# Tuning a nanobody against a Synechococcus DUF1830 protein

The starting design was a nanobody modelled against the strands and an adjoining loop of a DUF1830 domain-containing protein from an unclassified Synechococcus. Every structure and every verdict on binding here came from computation, not measurement.

Target: MIECLYSNNSDKMVILKCIGERHFYREKVVMAHELFWFEAPSNSRLEIWKMSSQGQMLEVRADVSDYALNAETTSVKVA

Starting nanobody: QVQLVETGGGLVQPGGSLRLSCTASGFTVDDYFMNWVRQAPGKGLEWLSGISDGGGTTYYVDSVKGRFTISRDNAKNTLYLQMNSLQPDDTAVYFCARLDTSGDPWDNNRWYWGQGTQVTVSS

Predicted starting complex, target first:
């Protein structure tokens, strides 16, 4: 499982669909201008859909790793 | 009851440095995934950095890695963002944010925001 962050910088809601191994499937509506933190298997796909008059339309096909947080192990002590 | 108050913003010349502070009340910062997020005029929210509950892991967006450093002081219940090598594109309102990650993130993903502090980088 990796930690990911998606930012919807548009004026429209989107639907995220995460498809992974071992039957991992999740959907989330992300409203306009909202952030969505999530965890997913590292080899999962992420689809970003928008709503239209014709129903859901796929906008972006990506990997969840494209949205992964870049972890560092260093803590900075406050002096 | 949850409150976040950002301070330390201001006007700085390109190449300069600022340290932002976020003082929390109503909860302990060490217990939560704490974040810095900014919003430039007319633009959406840009997540910059986070620090895990317990403080073992820090996270950065690539554009600030090496220039910005997130940290906290548990004794003061305060989150910090040290910002170095500031450029005009860093001009924004900077928010401190608590992220609640209890349970399944796909069902429960809640953000608590401070009021923001203005940072202006101008030559």

Numbering runs sequentially along each chain, not by an antibody scheme. The nanobody's CDR3 covered the strands: L99, T101 and P105 gathered around target W37, D104 formed a salt bridge with target R26, and W106 lay against a broad patch including target F36 and F38. Binder W111 and framework residues V37, L45 and W113 surrounded target L35, while CDR2 ran along the target loop from L69 to E72.

Each mutant was built on the best design so far, called the working design, and compared with it.

## T57→V/W111→R

For the T57→V/W111→R mutant, predicted affinity fell relative to the starting design. Binder T57 had touched target A71, while W111 had rested on target L5 and L35 and hydrogen bonded to the L35 backbone. The mutant could not be placed reliably. A charged arginine probably suited those leucines poorly, though neither change was tested alone.

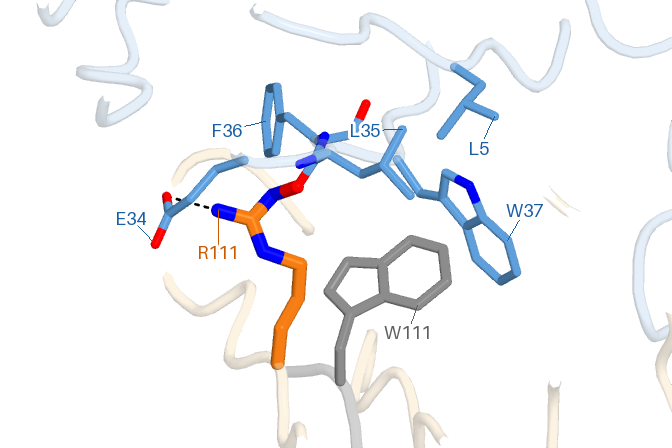
W111→R near target L5, L35 and W37, with the old side chain in gray, the new one in orange and target residues in blue. Only one of the repeated predictions is pictured each time, with dashes for its possible hydrogen bonds; the text goes by what most predictions agree on, which may be fewer bonds.

## N109→Q

In the N109→Q mutant, predicted recognition of the target was far better. Binder N109 had touched target F36 and hydrogen bonded to the backbone of W37. Glutamine kept both interactions and also packed against W37, and elsewhere binder T58 gained a contact with target T74. Glutamine carries the same amide on a side chain one carbon longer, which plausibly let it keep the bond while fitting the aromatic surface more closely. This became the working design.

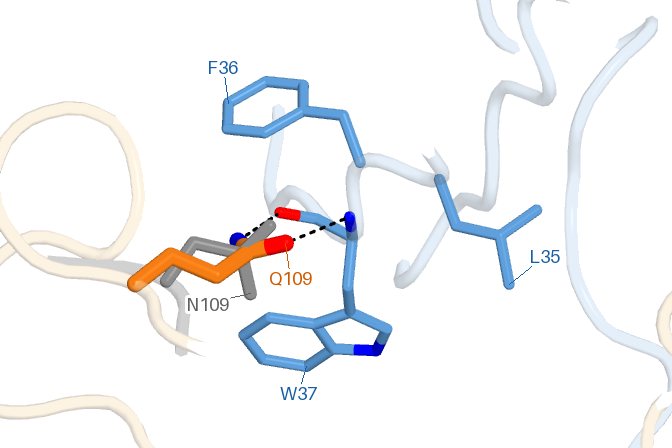
N109→Q beside target L35, F36 and W37.

## T58→Y/Q109→L

With T58→Y/Q109→L introduced, modelled affinity fell sharply. Binder T58 had hydrogen bonded to the backbone of target E72 and touched T74, and Q109 had bonded to the backbone of target W37. No dependable pose emerged. Leucine cannot make a side-chain hydrogen bond, and tyrosine may have crowded the target loop, so either could have been responsible.

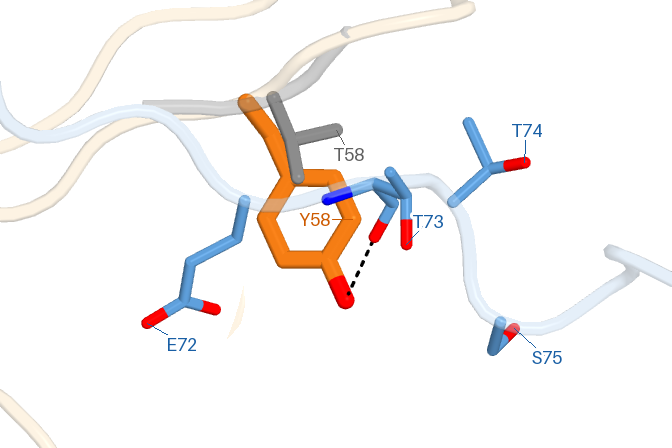
T58→Y along the target loop from E72 to S75.

## T57→N/W106→D

As a result of T57→N/W106→D, expected affinity decreased greatly. Binder T57 had touched only target A71, whereas W106 had spanned target C18, R26, E27, K28, F36 and F38 and bonded to the E39 backbone. The mutant's position was uncertain, but a small, charged aspartate seemed unlikely to replace so much ring surface.

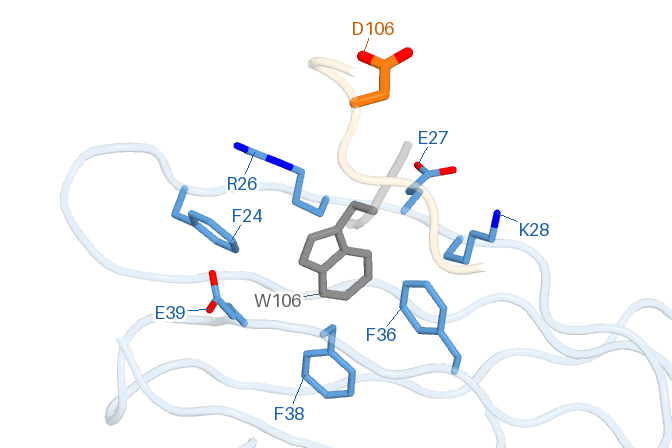
W106→D laid onto the earlier design's pose, among target R26, K28, F36, F38 and E39.

## G55→I/Q109→L

For the G55→I/Q109→L mutant, computed affinity dropped far below that of the working design. Binder G55 had made no consistent contact, while Q109 had engaged target F36 and W37. Again there was no trustworthy pose. A second loss involving leucine pointed toward the missing amide, although replacing a flexible glycine could also have strained CDR2.

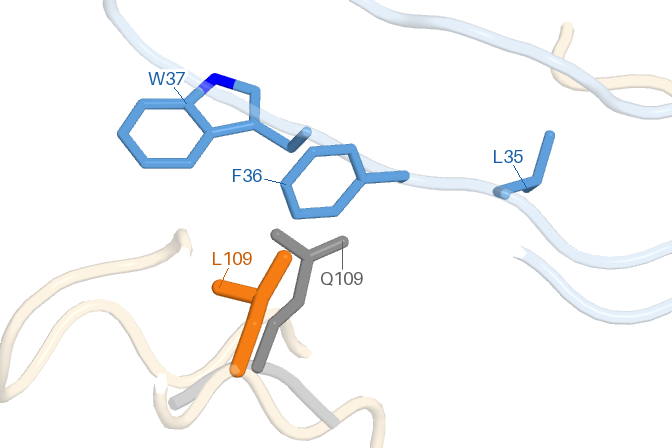
Q109→L next to target L35, F36 and W37.

## Q109→T/W111→F

In the Q109→T/W111→F mutant, modelled recognition was much poorer. Binder T109 still touched target W37 and bonded to its backbone, but no longer reached F36. Binder F111 met target W37 instead of L5 and L35, and framework W47 picked up a contact with target L35. Keeping the hydrogen bond at 109 was evidently not enough, perhaps because both smaller side chains gave up their earlier packing.

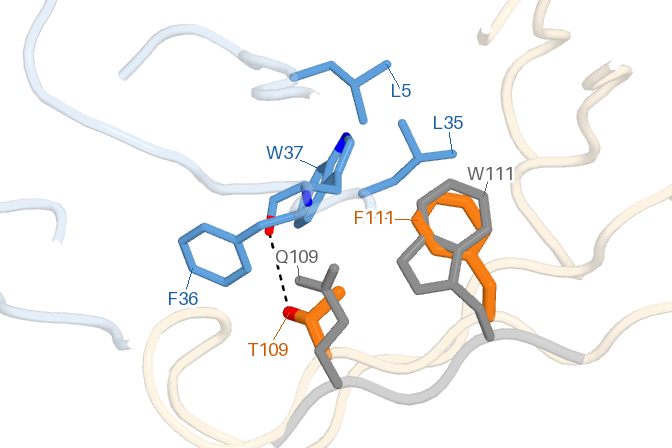
Q109→T and W111→F with target L5, L35, F36 and W37.

## Y59→I/W106→G

With Y59→I/W106→G introduced, predicted affinity fell steeply. Binder Y59 had hydrogen bonded to target E3 and leaned on L69 and A71. Isoleucine lacks the hydroxyl for that bond, and glycine removed the entire side chain with which W106 had covered the strands. Both losses may have mattered, but the complex was too uncertain to inspect.

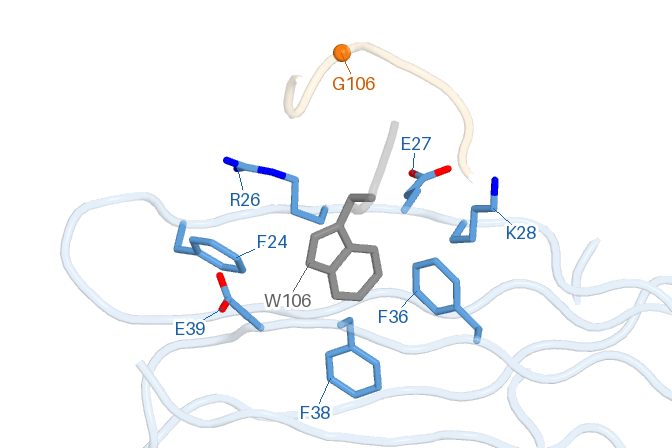
W106→G laid onto the earlier design's pose, facing target R26, K28, F36 and F38.

## G56→A/Y59→T

As a result of G56→A/Y59→T, computed affinity decreased. Binder G56 had grazed target T73, and alanine only brushed the stretch from E72 to V76. Binder T59 packed against target L69, N70 and A71 but lost the bond to E3, probably because its hydroxyl could not reach as far as tyrosine's. A new contact between binder F33 and target W37 did not rescue the mutant.

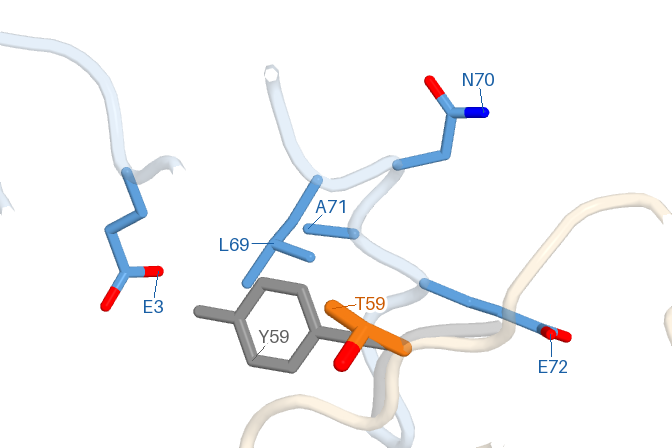
Y59→T near target E3, L69, N70 and A71.

## T101→V

For the T101→V mutant, predicted affinity stayed about level with the working design. Threonine and valine have nearly the same shape, and both sat against target W37, suggesting that the hydroxyl contributed little. The working design still carried only N109→Q.

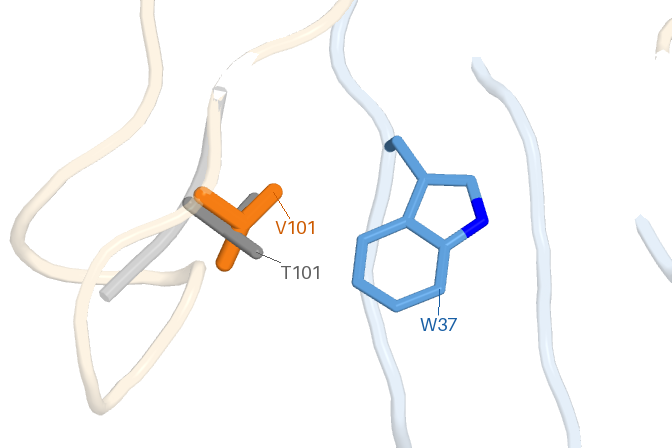
T101→V against target W37.

## T57→K/T58→I

In the T57→K/T58→I mutant, recognition was predicted to be better. Binder K57 kept the contact with target A71 and added a salt bridge to E3. Binder I58 gave up threonine's extra bond to target E72 and its contact with T74, but retained the backbone-to-backbone bond with E72. Pairing a long, positive side chain with the glutamate was a plausible source of the gain, though it was not isolated. Both changes joined the working design.

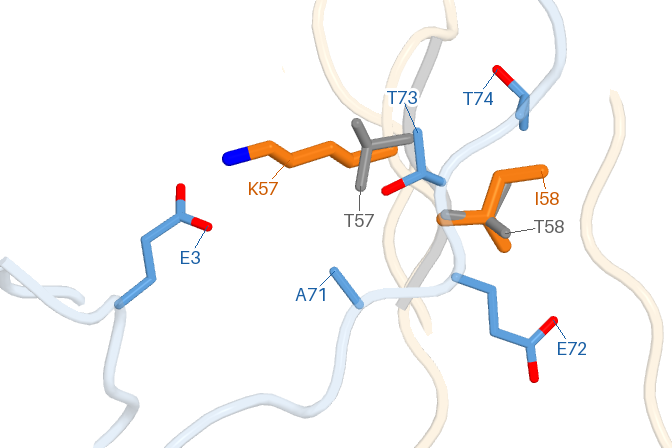
T57→K and T58→I with target E3, A71, E72 and T74.

## D104→Q/Q109→Y

With D104→Q/Q109→Y introduced, expected affinity fell a long way. Binder D104 had paired with target R26, and neutral glutamine cannot form that salt bridge. Tyrosine may also have been too bulky where Q109 had reached the backbone of target W37. Without a credible pose, both explanations remained guesses.

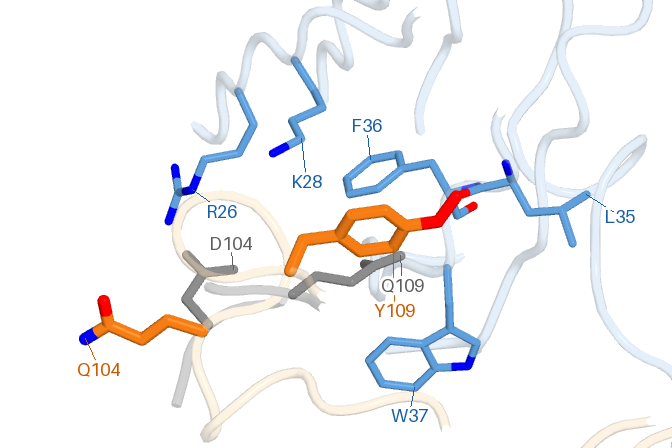
D104→Q and Q109→Y near target R26, F36 and W37.

## F33→Y/I58→T

As a result of F33→Y/I58→T, modelled affinity decreased. Binder F33 had by now settled against target W37, whereas tyrosine only skimmed W37 and L69. Restoring binder T58 recovered its extra bond to target E72 and its contact with T74, yet the salt bridge from binder K57 to target E3 disappeared. The recovered contacts apparently counted for less than those lost.

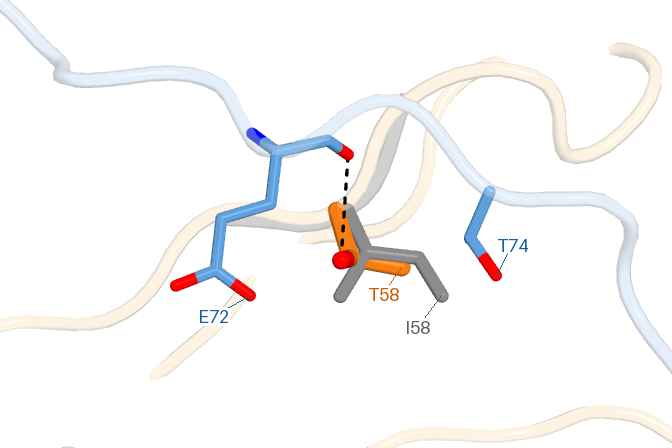
I58→T beside target E72 and T74.

## T101→V/D107→L

For the T101→V/D107→L mutant, predicted affinity rose above that of the working design. Binder V101 touched target W37 as threonine had, and neither residue at 107 made a lasting contact. Binder P105, however, gained one with target F38. Since T101→V alone had been neutral in an earlier design, the benefit probably came from D107→L or the combination, perhaps through the shape of CDR3. The direct contacts did not explain it. Both changes were carried forward.

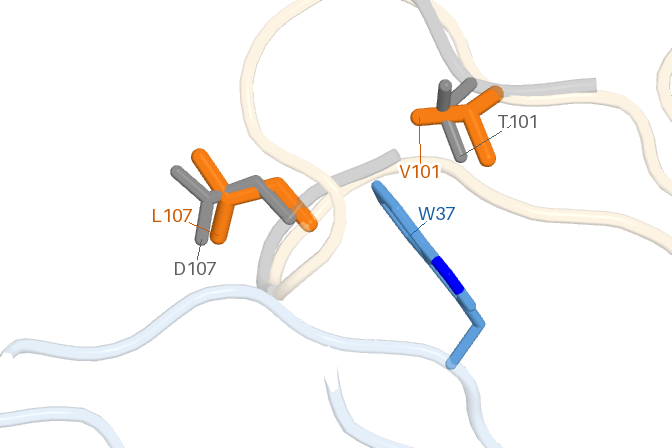
T101→V and D107→L with target W37.

## F33→E/P105→I

In the F33→E/P105→I mutant, computed recognition was far poorer. Contacts at the changed positions gave no reason: binder E33 still met target W37, and I105 still met target W37, F38 and E39. Elsewhere, binder Y59 gained target W37, while V101 lost it and W111 lost target L5. Placing a charge against an aromatic surface, or giving up proline's rigidity, may have been costly.

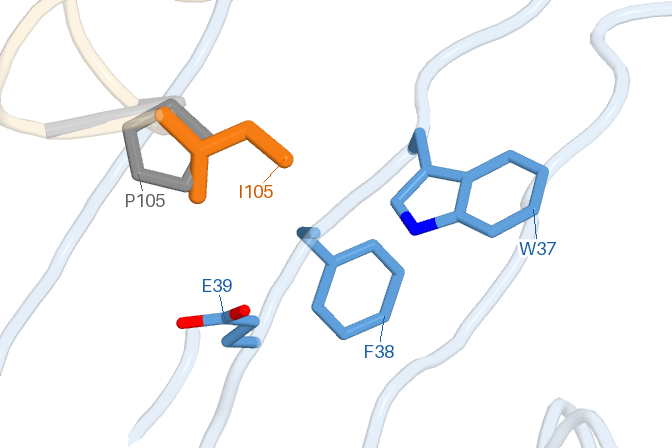
P105→I alongside target W37, F38 and E39.

## L99→I/W111→F

With L99→I/W111→F introduced, predicted affinity fell heavily. Binder L99 had packed against target W37, and W111 against target L5 and L35. The mutant had no reliable placement. Both swaps looked conservative, but isoleucine branches closer to the backbone, and phenylalanine lacks the ring NH that tryptophan can offer the backbone of target L35.

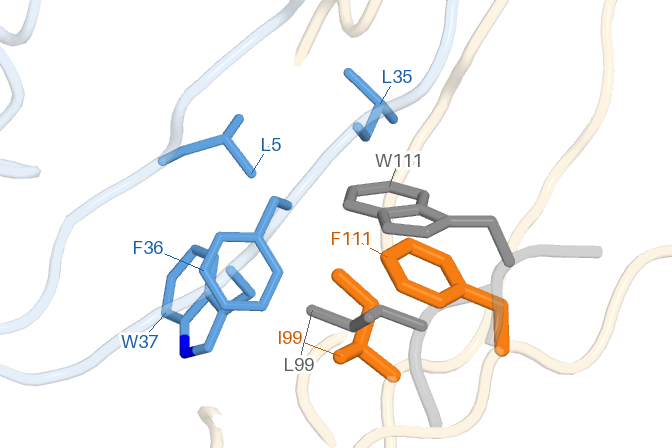
L99→I and W111→F near target L5, L35 and W37.

## I58→V/W111→S

As a result of I58→V/W111→S, expected affinity decreased sharply. Binder V58 kept its backbone bond with target E72, but S111 only grazed target E34 and L35, losing tryptophan's packing and hydrogen bond. Binder N35 and L99 now touched target L35, while L99 left target W37 and framework L45 lost its bond to target S7. This suggested an interface rearranging around the missing ring.

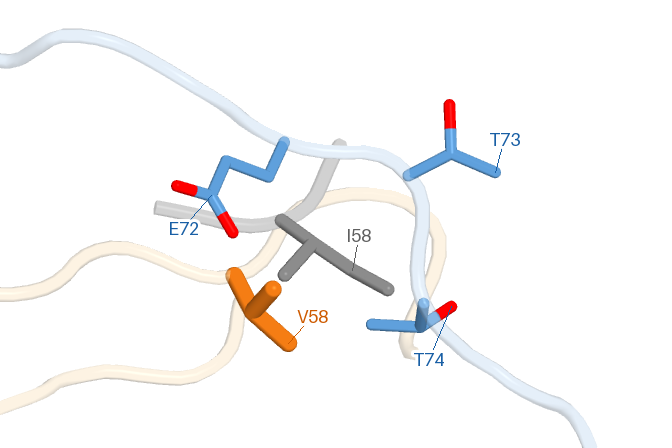
I58→V beside target E72, T73 and T74.

## The final design and what the target wants

The best design carried T57→K/T58→I/T101→V/D107→L/N109→Q. It was predicted to bind far better than the start, with a confidently modelled interface.

Final nanobody: QVQLVETGGGLVQPGGSLRLSCTASGFTVDDYFMNWVRQAPGKGLEWLSGISDGGGKIYYVDSVKGRFTISRDNAKNTLYLQMNSLQPDDTAVYFCARLDVSGDPWLNQRWYWGQGTQVTVSS

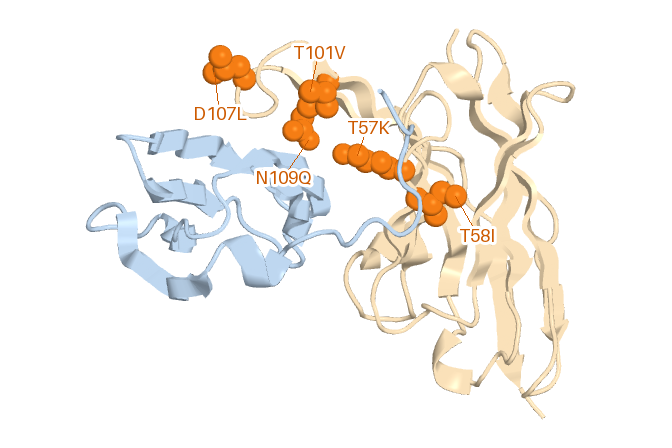
The final complex, with the target in pale blue, the binder in pale orange and side chains that differ from the start as orange spheres.

The predictions favored large aromatic side chains that could also hydrogen bond to the target's strand backbone: binder W106 over target F36 and F38, and W111 over target L5 and L35. The clearest single preference was glutamine at binder 109, reaching the backbone of target W37. Binder F33, L99, V101 and P105 gave that tryptophan a nonpolar surround, though threonine served about as well at 101. Leucine at 107 was part of a favored pair despite making no steady contact.

Around this core, the favored design matched charges and polar groups, with binder D104 facing target R26, and K57 and Y59 facing target E3. Binder 58 held target E72 through its backbone.

The predictions disfavored mutants that replaced W106 or W111, put leucine, threonine or tyrosine at 109, shortened Y59, neutralized D104, made F33 more polar, or swapped L99 or P105 for isoleucine. All of those changes came in pairs, so the case against any one of them remained an inference.